# Mutations in a nanobody designed against a biotin-requiring enzyme from *Necator americanus*

Target sequence: MEHSEDFNHHNAPMKGMLSTIKVKEGDHVTVGQPLFTVTTMKMETTIKSKMAGTVKSVKHAEGATVEKGDPVVLVDSN

Starting nanobody, numbered sequentially along the chain: QVQLVESGGGLVQAGDSLRVSCAGSGFTFGMSALGWFRQAPGKEREFVASIDRYGSTIYADSVRGRFTISRDNAESMMYLQMNSLKPEDTAVYYCAALRSSDDILFSPDQVDYWGQGTQVTVSS

This is the structural model for those sequences.
Amino acid sequence: MEHSEDFNHHNAPMKGMLSTIKVKEGDHVTVGQPLFTVTTMKMETTIKSKMAGTVKSVKHAEGATVEKGDPVVLVDSN
Amino acid sequence: QVQLVESGGGLVQAGDSLRVSCAGSGFTFGMSALGWFRQAPGKEREFVASIDRYGSTIYADSVRGRFTISRDNAESMMYLQMNSLKPEDTAVYYCAALRSSDDILFSPDQVDYWGQGTQVTVSS
């Protein structure tokens, strides 16, 4: 979809470490369901699903270093 | 007209809990990222916690595990539950909003609207 590619992606909001991944491919998720946590020295961020759907992919493993904007969880709204 | 009005501040002792509230009006509350910042005398305003319109949260490391941010879009309210308070938490706490954005709020430079602040004082 031309206007929804970034909406389906749940990206790292900042450089940090993926400390927890709470979902796997094939999981069904609802709006607001926790997906993953990124931790820095000063902040902890929990990213929640923007949509209901099915987890299409998980791009990184727990413990990986991510940069701002790196896609982490893709949800397919069906 | 946009308003953010904080309440619930006060004087407590170290180890106590306190809940501060922010009432929002004059904007699309449910579409906004919301946050708490604080400012101690002689210091810059610093980030405490934020919550976006989908419920994604950020906490400053200094409050992680002790503070919980939440929102009630039906009532246009945001809350900060502060547990295990320390004298270092003493500050004026400000409610903040970033209009209708998918962005996550974590810096004062992003803020579109500020509240007037509520004083929290933690005695040792």

All structures and changes in binding were computed predictions, not laboratory measurements.

## Ser56Ile + Phe106Asp

In a word, predicted binding with Ser56Ile + Phe106Asp was worse. In the parent sequence, Ser56 of CDR2 lay against target Ile47 and hydrogen-bonded to the backbone of target Lys48, while Phe106 of CDR3 rested on target Met43. The mutant could not be placed reliably on the target. Losing a hydroxyl or setting a charge beside methionine could each have been responsible.

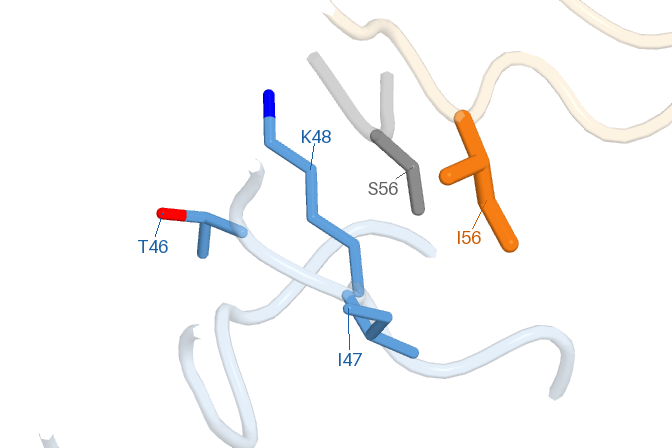
Ser56Ile beside target Thr46, Ile47 and Lys48, with the old side chain gray, the new one orange and target residues blue. The close-ups each come from a single predicted structure, whose polar contacts are dashed; some don't hold up in repeat predictions, and the text doesn't count them.

## Ile104Pro

Ile104Pro left the nanobody an about equally good predicted binder. Both side chains at this CDR3 position touched target Pro13, so the proline ring apparently supplied a comparable nonpolar surface. The mutation was not kept.

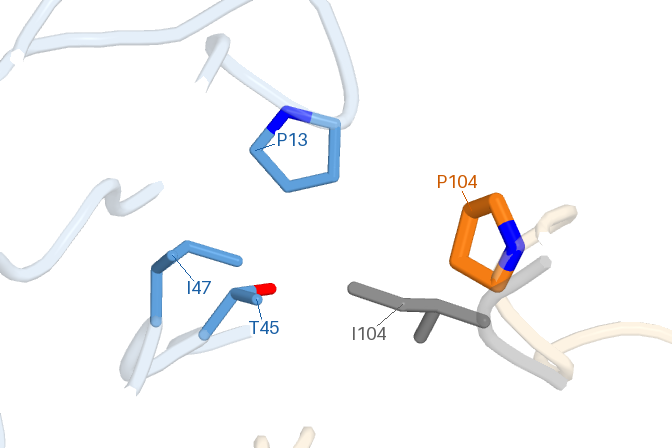
Ile104Pro with target Pro13, Thr45 and Ile47.

## Tyr54Gln

The predicted outcome of Tyr54Gln was a less stable complex. Tyr54 of CDR2 had packed against target Phe7 and Lys50, whereas the mutant had no dependable binding mode. A flexible amide probably could not replace an aromatic ring, which suits both a phenylalanine and the aliphatic stem of a lysine.

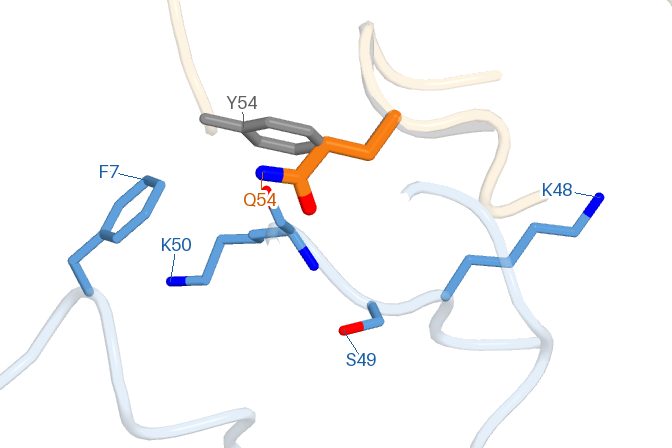
Tyr54Gln laid onto the parent's pose, near target Phe7, Lys48, Ser49 and Lys50.

## Ser56Tyr

The prediction for Ser56Tyr was, in short, worse. Serine's contacts with target Ile47 and Lys48 gave way to an uncertain pose. Tyrosine also has a hydroxyl, but holds it at the end of a bulky ring, which suggested that this site needed a short side chain.

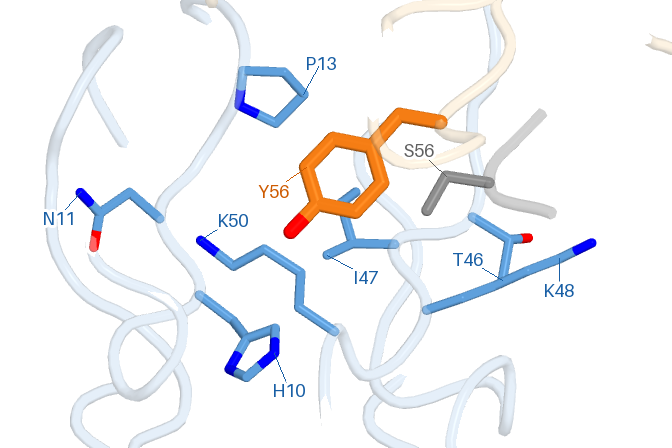
Ser56Tyr among target residues including Thr46, Ile47 and Lys48.

## Ser56Tyr + Asp102Gln

Ser56Tyr + Asp102Gln left the nanobody a weaker predicted binder. Asp102 of CDR3 had made no consistent contact with the target, and the pose was again unresolved. Ser56Tyr alone had been enough to cause a loss, and glutamine did not rescue it.

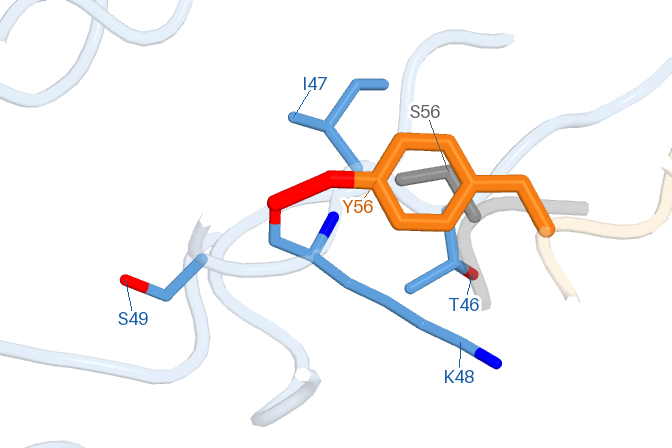
Ser56Tyr with target Thr46, Ile47, Lys48 and Ser49.

## Thr57Ala + Tyr59Lys

Thr57Ala + Tyr59Lys destabilized the modelled complex. These CDR2 residues had formed main-chain hydrogen bonds with target Thr46 and Glu44, respectively, as in paired β-strands. Such bonds do not directly involve side chains, yet no trustworthy pose emerged. Replacing two strand-favoring residues may have loosened the pairing, although their effects could not be separated.

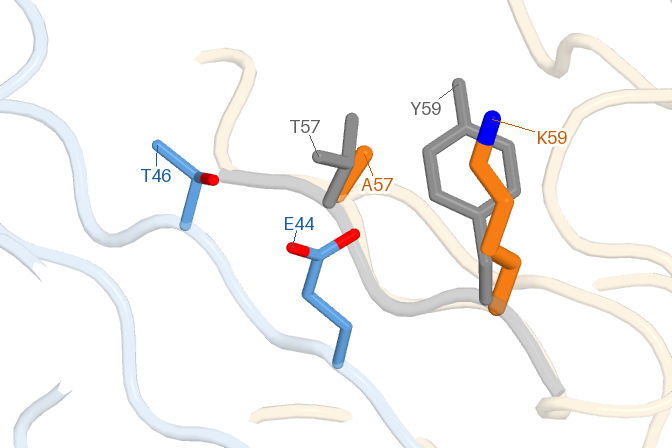
Thr57Ala + Tyr59Lys with target Glu44 and Thr46.

## Asp102Asn + Phe106Pro

Put simply, Asp102Asn + Phe106Pro was predicted to be worse. Of the two original residues, only Phe106 had steadily touched the target, at Met43, and the mutant's placement was uncertain. Proline may have removed that packing or distorted CDR3, but a contribution from Asn102 could not be excluded.

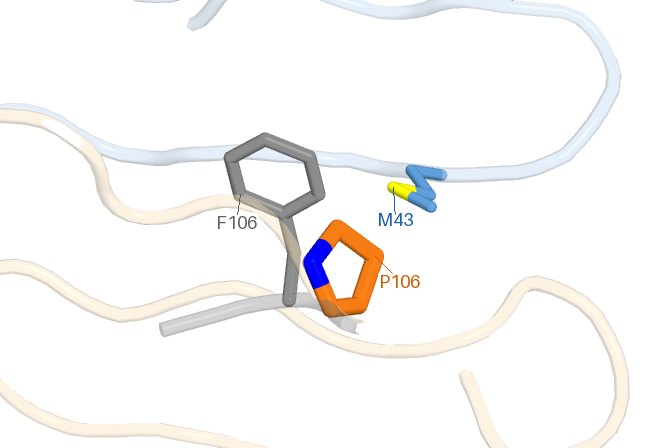
Phe106Pro near target Met43.

## Tyr54Asp + Ser56Thr

Tyr54Asp + Ser56Thr made for a weaker binder in the prediction. Neither the Tyr54 contacts with target Phe7 and Lys50 nor the Ser56 contacts with target Ile47 and Lys48 could be confirmed for their replacements. Even a possible charge pair with Lys50 and a retained hydroxyl were apparently insufficient. The missing ring, threonine's added methyl group, or both may have been at fault.

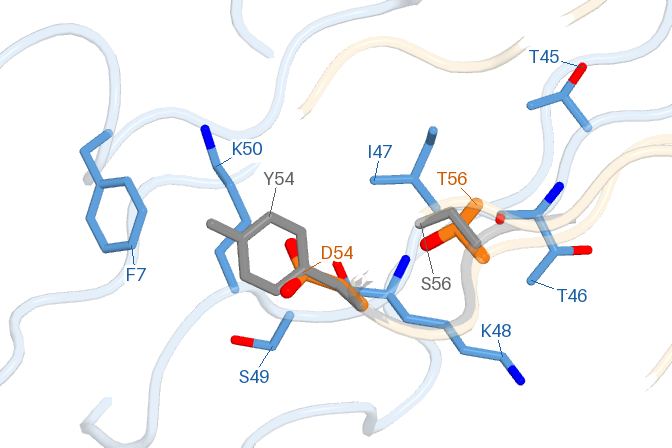
Tyr54Asp + Ser56Thr laid onto the parent's pose, near target Phe7, Ile47, Lys48 and Lys50.

## Tyr59His + Ile104Pro

The computed outcome of Tyr59His + Ile104Pro was a far more stable complex. His59 preserved tyrosine's main-chain hydrogen bond with target Glu44, while the contact at position 104 moved from target Pro13 to Met14. Because Ile104Pro alone had been neutral, the gain seemed to require histidine, either by itself or together with proline. These modest contact changes did not explain its size. Both mutations entered the parent sequence.

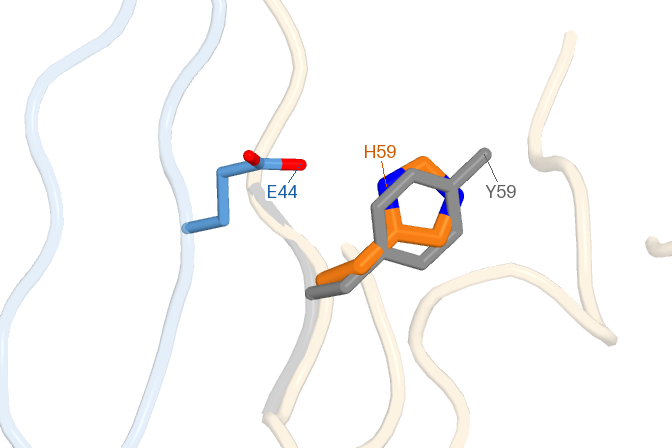
Tyr59His beside target Glu44.

## Arg53Tyr

The predicted verdict on Arg53Tyr was far worse. Arg53 of CDR2 had no persistent partner on the target, yet the mutant lacked a credible pose. Direct contacts therefore offered no explanation, and an effect on loop shape or overall charge was possible.

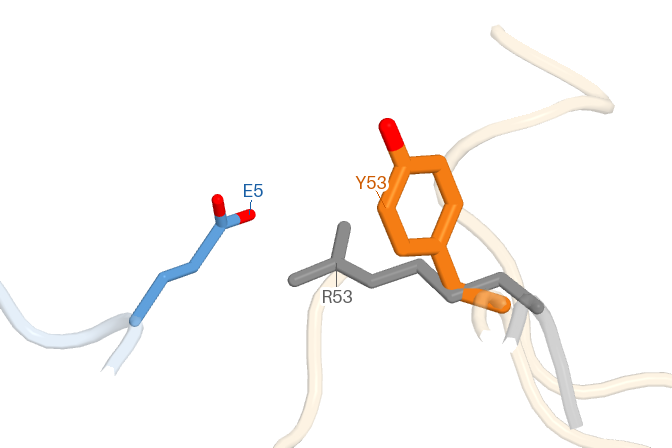
Arg53Tyr with target Glu5.

## Tyr54Arg + Pro104Ile

Tyr54Arg + Pro104Ile left the nanobody a much weaker predicted binder. In this parent sequence, Tyr54 leaned on target Lys50 and Pro104 on target Met14, but the mutant could not be positioned with confidence. Arginine may have been repelled by the lysine, and the return to isoleucine may have added to the loss.

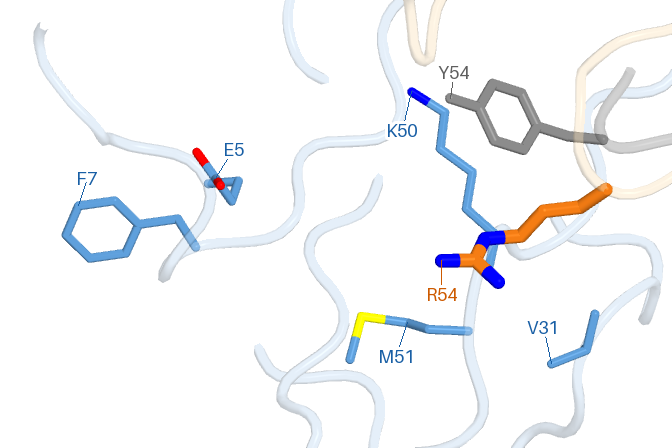
Tyr54Arg among target residues including Glu5, Phe7 and Lys50.

## Arg53Lys

Arg53Lys left the modelled stability of the complex essentially unchanged. Neither residue engaged the target consistently. Set against the result with tyrosine, this suggested that a long, flexible, positively charged side chain suited the position. Arg53 was retained.

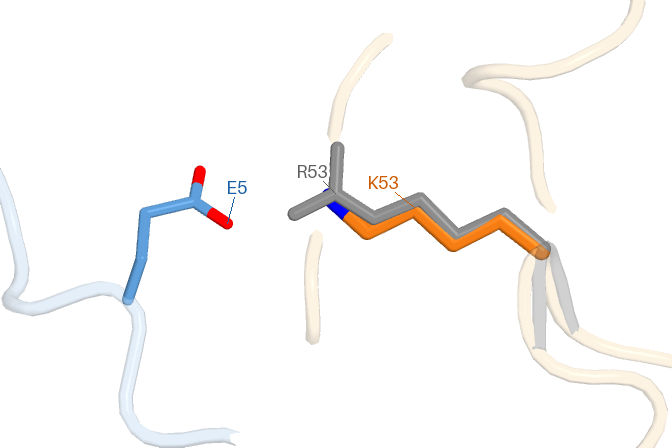
Arg53Lys with target Glu5.

## Phe106Leu

In brief, Phe106Leu was far worse for predicted binding. Leucine still touched target Met43, so the list of partners did not account for the loss. Phenylalanine's broad ring may fit methionine and its polarizable sulfur better than a smaller, branched side chain.

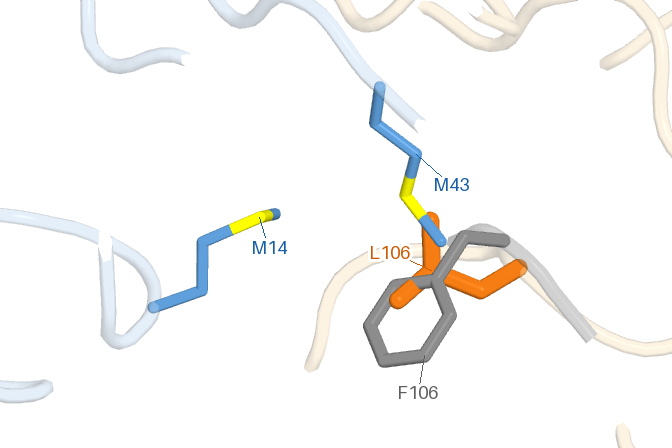
Phe106Leu with target Met14 and Met43.

## Tyr54Val + Pro104Ala

Tyr54Val + Pro104Ala yielded a much weaker computed binder. Both mutations shrank side chains that had touched the target, at Lys50 and Met14 respectively, and no reliable pose remained. The result was consistent with a need for the ring at position 54, although alanine could also have made CDR3 more flexible.

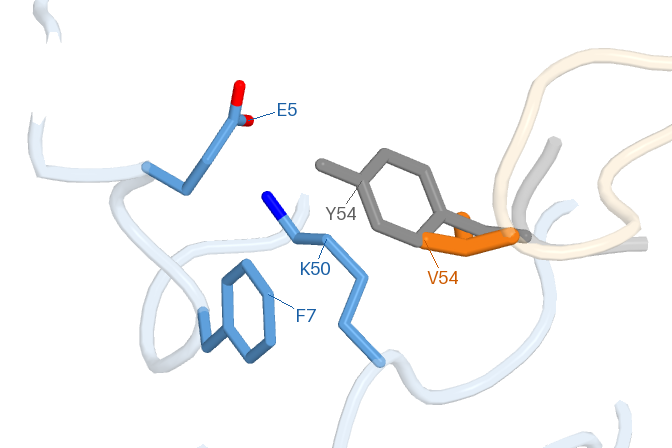
Tyr54Val with target Glu5, Phe7 and Lys50.

## Ile58Thr

The outcome of Ile58Thr was a more stable predicted complex. Threonine at this CDR2 position kept isoleucine's packing against target Met43 and Thr45 and added a hydrogen bond to Thr45. It probably helped by preserving a β-branched shape while offering a hydroxyl to a polar neighbor. The mutation was carried into the parent sequence.

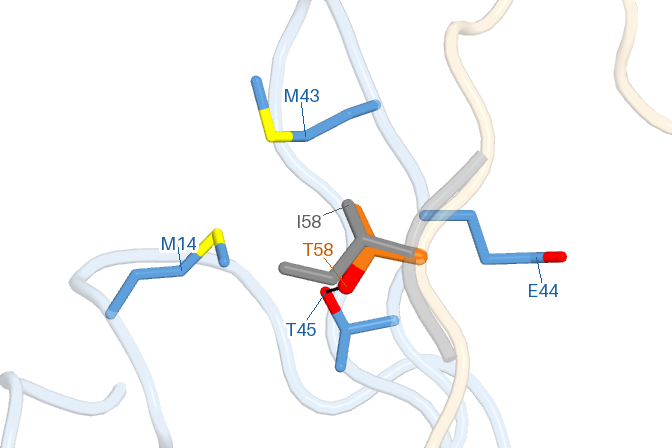
Ile58Thr with target Met14, Met43, Glu44 and Thr45.

## Tyr54Ile + Phe106Leu

Summed up, Tyr54Ile + Phe106Leu was predicted to be far worse. Tyr54 had reached both Phe7 and Lys50 of the target in this parent sequence, whereas isoleucine reached only Lys50. Leu106 stayed in contact with target Met43. Phe106Leu alone had caused a large loss in the previous parent, so the cost of losing the Phe7 contact remained unknown.

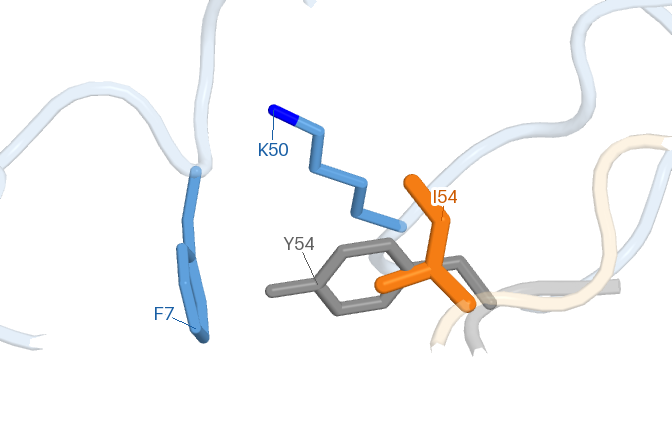
Tyr54Ile with target Phe7 and Lys50.

## The resulting design and the target's preferences

The best design carried Ile58Thr + Tyr59His + Ile104Pro. Its predicted binding was far better than that of the starting nanobody, and its interface was modelled with confidence.

Final sequence: QVQLVESGGGLVQAGDSLRVSCAGSGFTFGMSALGWFRQAPGKEREFVASIDRYGSTTHADSVRGRFTISRDNAESMMYLQMNSLKPEDTAVYYCAALRSSDDPLFSPDQVDYWGQGTQVTVSS

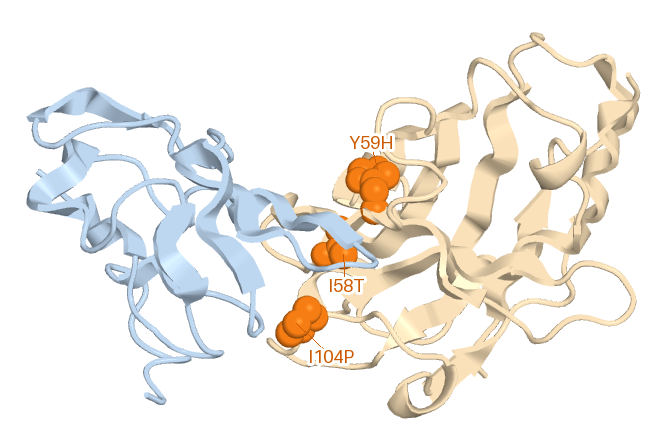
The final complex, with the target pale blue, the nanobody pale orange and the side chains that differ from the start as orange spheres.

The predictions favored a CDR2 paired with the target's Glu44–Lys48 strand through the backbones of nanobody Gly55, Thr57 and His59. Along this strand they preferred a small serine at position 56, a threonine able to pack and hydrogen-bond at 58, and histidine at 59 in combination with Pro104. That proline had no steady target contact in the final model. In the framework, Asp61 packed and formed a backbone hydrogen bond with target Lys42, and Arg64 formed a salt bridge with target Glu44, although neither was varied.

The predictions also favored two aromatic side chains on the nanobody, Tyr54 against target Phe7 and Lys50, and Phe106 against target Met43. Every mutant that replaced either one fared worse, though most carried a second change. The changes to avoid, on this computed evidence, were removing either ring, adding bulk at position 56, and exchanging the basic residue at position 53 for tyrosine.